A lone tryptophan, set among the leucines, valines and charged residues of a long helical surface, marks the binding site on this WXG100 family type VII secretion target from Actinoalloteichus. The binder is an 81-residue minibinder with two helices. All structures and binding outcomes described here are computer predictions, not measurements.

Target sequence: MRPVFSYADGEGEMSQQTRLTPAELRATAGRHDSEADSLNRERQRVQGEVSALVSGNSGALINTLKRVHEQWDGEFARIEQKLREMAEQVRNSANKLESTDETSGQDLMNVGNQGNPYAGML

Starting binder sequence: MIKELIKGYKKLIKLIEEALKNIDKYPKILKKIIDEEKKKIPAKDFEKLIEQLKQKKKLLKEILKIIKKELKEAKKKAKKK

Substitutions always refer to the binder. Each mutant is made from the best design so far and compared with it, and only improvements are carried forward.

The first mutant, I33M, alters a helix 1 isoleucine that rests against target L61 and L65. When I33M is put into the binder, predicted affinity holds. Methionine keeps those partners and reaches target T64, suggesting that either hydrophobic side chain fits.

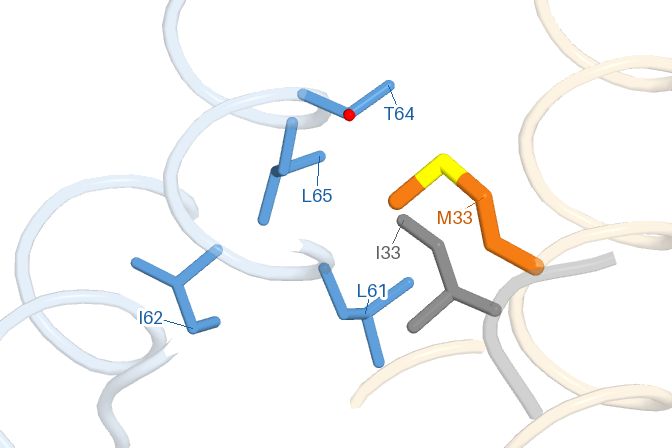
I33M, with the old side chain in gray, the new one in orange, and target L61, I62, T64 and L65 in blue. Each close-up shows one of several predicted models, with close polar atoms joined by dashes; the text counts only contacts that most of the models share.

K76E reverses the charge of a helix 2 residue with no lasting target contact. The sequence containing it is predicted to bind with unchanged tightness. Glutamate also stays clear of the target, probably explaining the indifference.

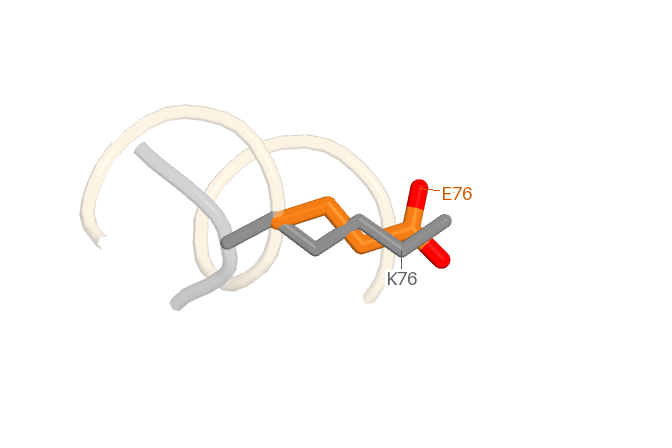
K76E, with no target residue near enough to draw.

L15P, I23T and A74F come together. In helix 1, L15 touches target K82 and I23 touches target W72 and F76, while A74 in helix 2 has no regular partner. Introducing them improves predicted binding, and all three are carried forward. Proline retains target K82, threonine retains only W72, and phenylalanine settles against target L20 and L25. The new hydrophobic packing is a plausible cause, although no substitution is tested alone.

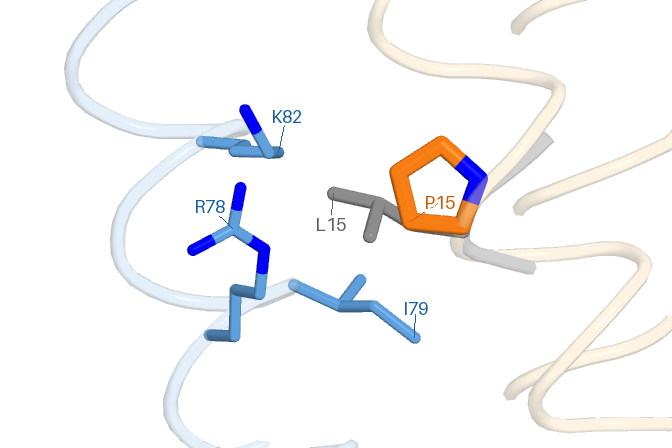
L15P beside target R78, I79 and K82.

N22S, I29R and F46Y change an asparagine hydrogen-bonded to target E75, an isoleucine against target V68 and a phenylalanine against target L53. For this mutant, computed affinity declines. Serine keeps the hydrogen bond without the accompanying packing, arginine still meets V68, and tyrosine leaves L53. Reduced packing or a charge beside valine could be responsible.

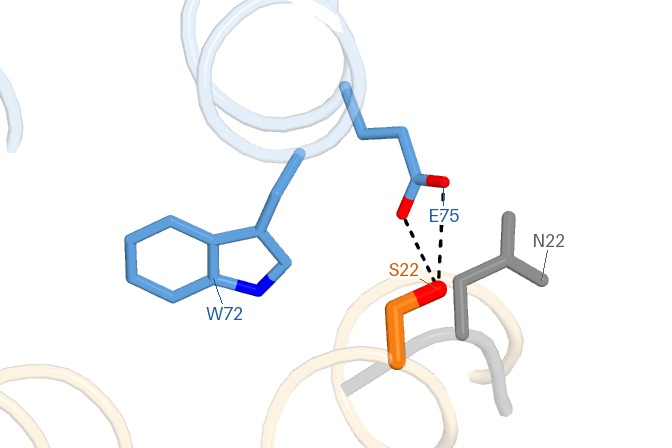
N22S near target W72 and E75.

The next mutant combines L30F, L53T and Q55S. Binder L30 contacts target L65, binder L53 contacts target V46 and W72, and binder Q55 grazes target R2 and E42. The modelled interaction is undisturbed by these changes. Phenylalanine adds target V68, H69 and W72, threonine gives up V46, and serine hydrogen-bonds to E42, so gains and losses may cancel.

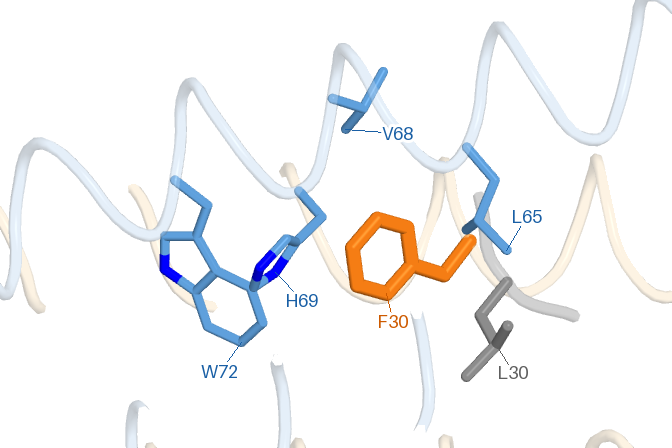
L30F with target L65, V68, H69 and W72.

Y9N, Y26F and L59M span both helices. Binder Y9 hydrogen-bonds to target H32 and lies against it and M86. Binder Y26 meets target V68, H69 and W72, and binder L59 meets target S38, L39 and E42. With these substitutions in place, predicted affinity falls sharply. Asparagine scarcely reaches H32 or M86, phenylalanine keeps its partners and adds target L65, and methionine loses L39. Removing the aromatic ring at position 9 is a likely contributor, though its effect is not isolated.

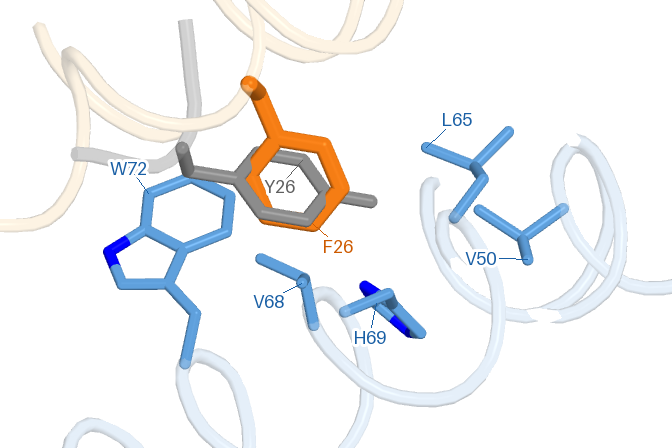
Y26F among target V50, L65, V68, H69 and W72.

K77H, late in helix 2, replaces a lysine that touches target L20 and forms a salt bridge with target E24. The resulting sequence is expected to bind about as tightly. Histidine contacts target R19 and L20 and hydrogen-bonds to the T18 backbone, perhaps offsetting the lost bridge.

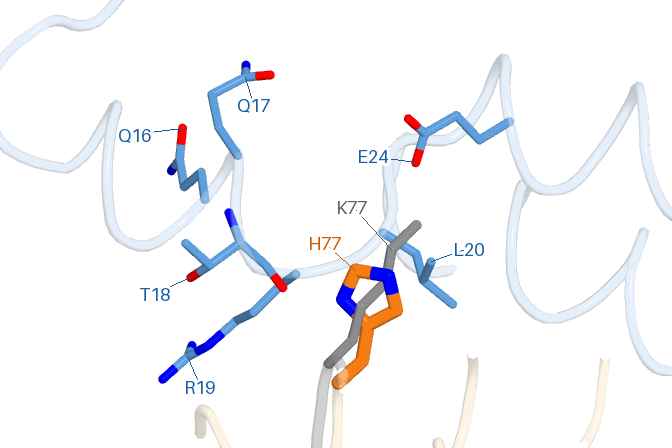
K77H beside target T18, R19, L20 and E24.

L5S and P15Y are combined with L59M. Binder L5 lies against target Q89, V90 and S93, the proline against target K82, and binder L59 against target S38, L39 and E42. Introducing the set brings a decline in predicted binding. Serine trades the packing for a hydrogen bond to S93, tyrosine adds target R78, and methionine keeps its partners. Lost hydrophobic bulk at position 5 may matter, but the other substitutions cannot be excluded.

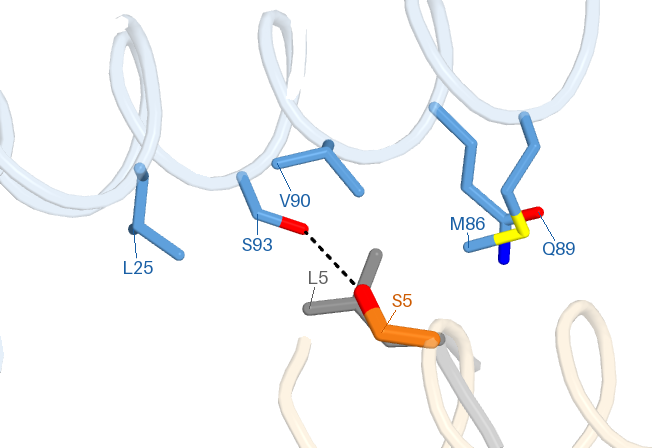
L5S near target M86, Q89, V90 and S93.

F74Y adds a hydroxyl to the ring lying on target L20 and L25. For this mutant, computed affinity holds steady. Tyrosine keeps only L20, suggesting that the L25 contact is dispensable.

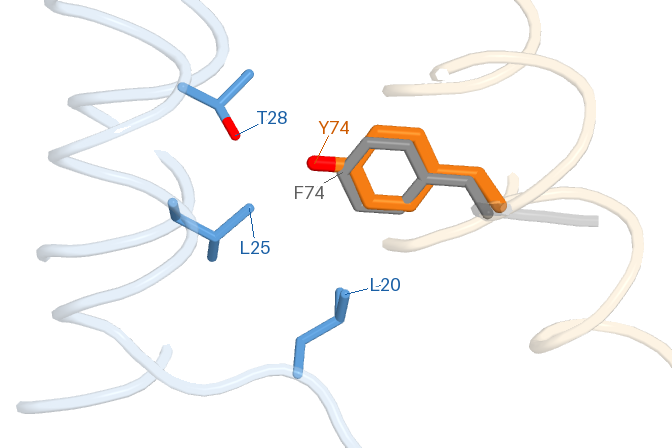
F74Y with target L20, L25 and T28.

I67A, K77I and K80A all fall in helix 2. Binder I67 touches target L83, binder K77 engages target L20 and E24, and binder K80 brushes target T18. These changes leave the modelled interaction about as strong. Neither alanine holds a contact, but isoleucine meets target R19 and L20, and binder E70 gains a salt bridge to R19, which may compensate.

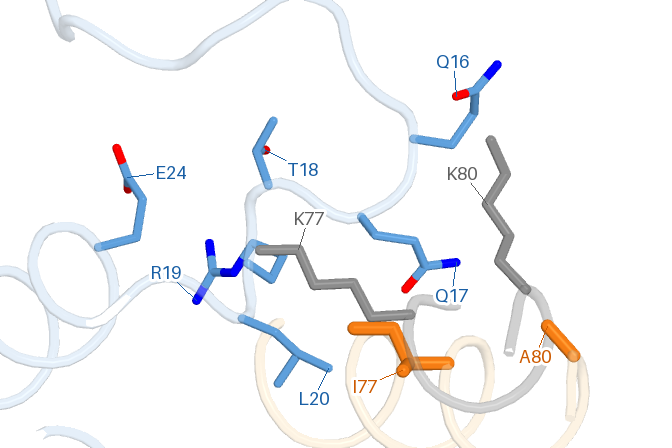
K77I and K80A near target T18, R19, L20 and E24.

I66E places a charge where a helix 2 isoleucine touches target Y7. When it enters the binder, predicted affinity stays level. Glutamate only skims target E35, implying that the Y7 contact contributes little.

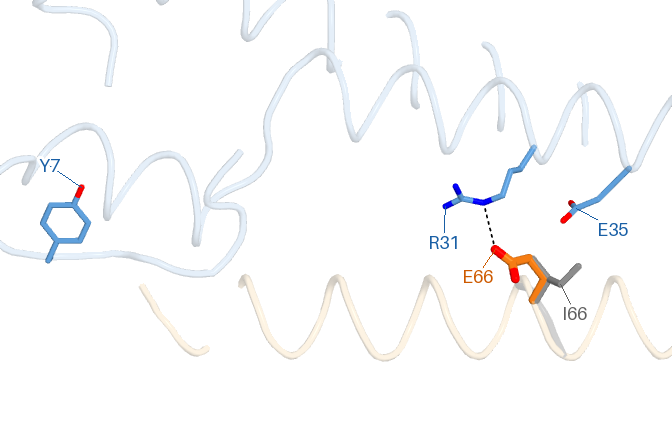
I66E with target Y7, R31 and E35.

I66V shortens the same isoleucine beside target Y7. The valine-containing sequence is predicted to bind with much the same tightness. Valine has no persistent partner, again suggesting a peripheral position.

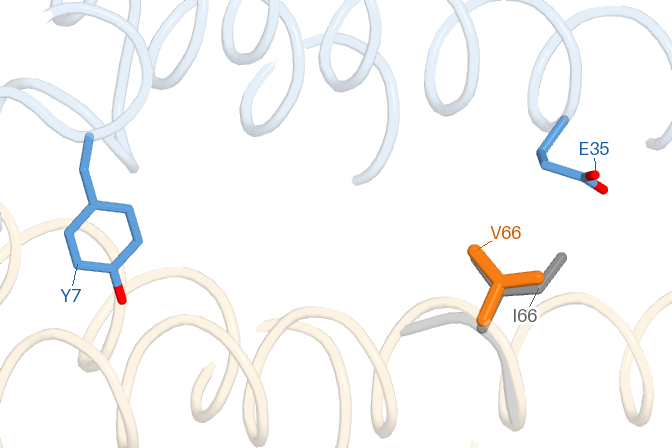
I66V with target Y7 and E35.

M1S replaces the N-terminal methionine, which leans on target S93 and L97. Introducing it produces no real shift in computed binding. Serine loses these contacts, which may be worth little at a chain end.

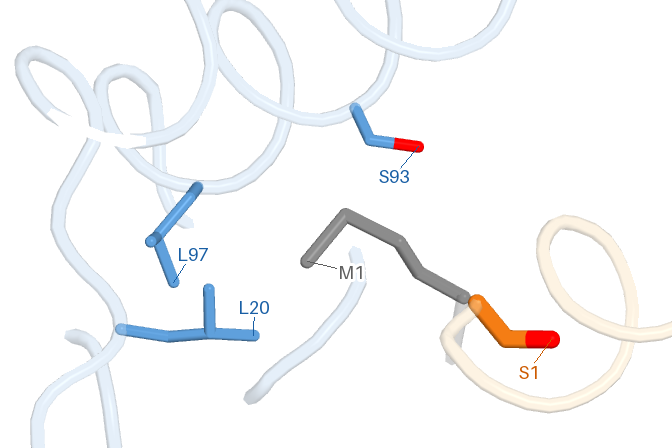
M1S near target L20, S93 and L97.

I2L, Y9F and A19T lie in helix 1. Binder I2 touches target L20, the tyrosine engages target H32 and M86, and the alanine grazes target W72, E75 and I79. For this mutant, predicted affinity holds steady. Leucine keeps L20, and phenylalanine keeps the ring packing without the H32 hydrogen bond. Threonine hydrogen-bonds to E75 and meets target F76 and I79. The ring at position 9 seems more important than its hydroxyl, although new hydrogen bonds, including one from binder E70 to target H32, could mask a cost.

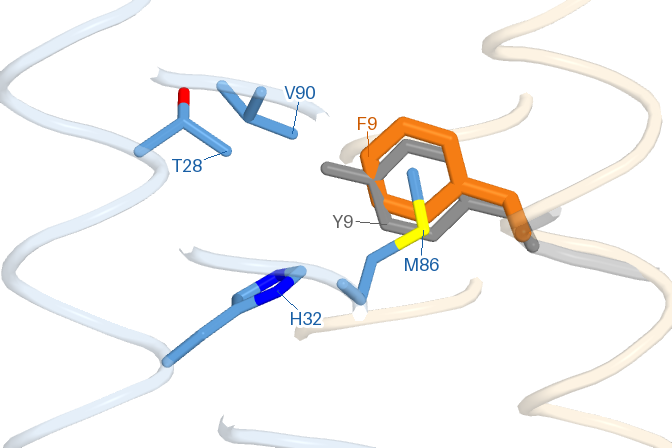
Y9F among target T28, H32, M86 and V90.

K56D reverses a charge in helix 2, where lysine contacts target E42, R43, W72 and F76 and forms a salt bridge with D73. Owing to K56D, the modelled interaction is reinforced, and the substitution is carried forward. Aspartate stays against E42, W72 and F76, but loses the bridge and shares the negative charge of E42, so its own contacts do not explain the gain. Removing a positive charge near target R43 may help, as may a new hydrogen bond from binder Q52 to target E42.

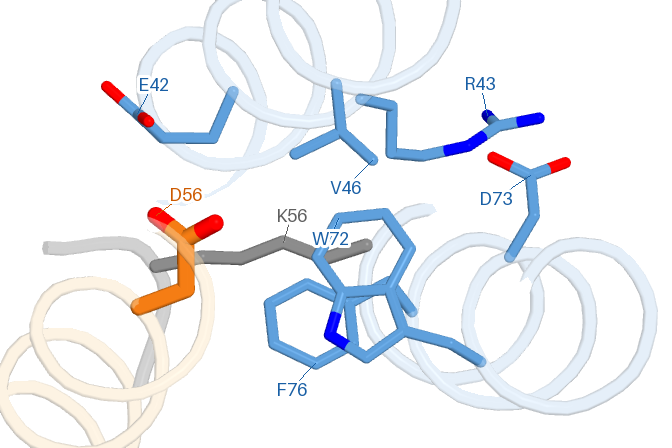
K56D with target E42, R43, W72, D73 and F76.

Q55K changes the neighbouring glutamine, which now has no stable target contact. When it is put into the binder, predicted affinity holds. Lysine likewise finds no partner, the likely reason it makes little difference.

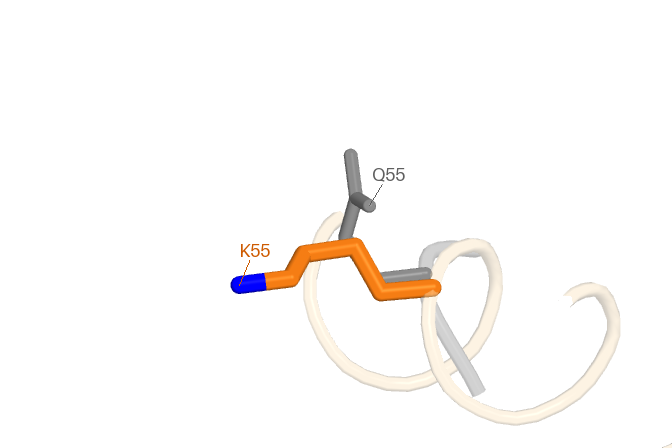
Q55K, with no target residue within drawing distance.

L12F enlarges a helix 1 leucine nestled against target K82, L83 and M86. The sequence containing it is predicted to bind far more loosely. Phenylalanine loses L83, and the hydrogen bond between binder Q52 and target E42 disappears. The ring may be too bulky to seat as leucine does.

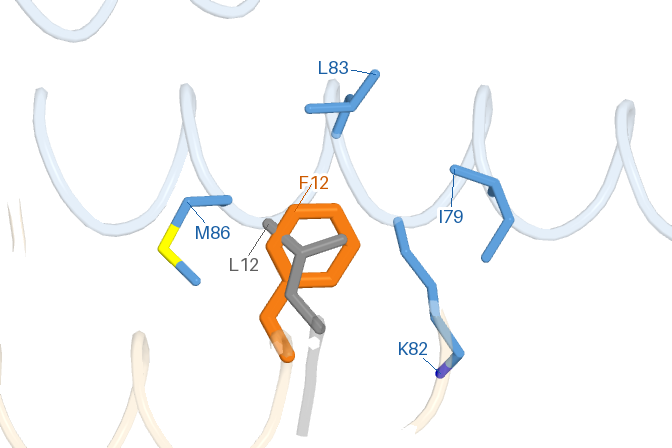
L12F against target I79, K82, L83 and M86.

The best design overall carries L15P, I23T, K56D and A74F: MIKELIKGYKKLIKPIEEALKNTDKYPKILKKIIDEEKKKIPAKDFEKLIEQLKQDKKLLKEILKIIKKELKEFKKKAKKK

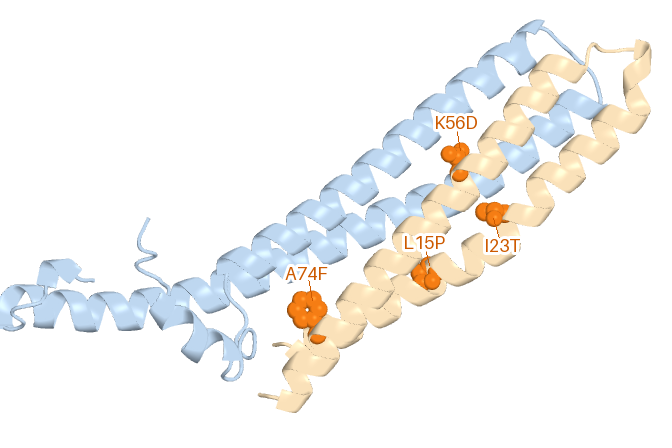
The final complex, with the target in pale blue, the binder in pale orange and the side chains that differ from the start as orange spheres.

The predictions favor a binder that lays hydrophobic side chains along the length of the target helices. Binder L5, Y9 and L12 cover the stretch from target K82 to S93, while binder Y26, L53 and L60 lie around target W72 and F76. The clearest preferences, each from a single substitution, are leucine over phenylalanine at binder position 12 and aspartate over lysine at 56. Combined substitutions suggest, less firmly, an aromatic ring at 9 against target H32 and M86, another at 74 against target L20, and a sizeable hydrophobic residue at 5.

Binder positions 1, 33, 55, 66, 76 and 77 tolerate the replacements tried. The predictions disfavor extra bulk at 12 and, with the cause unresolved, combinations that put small polar residues at 5 or 9 alongside L59M, or that join N22S, I29R and F46Y.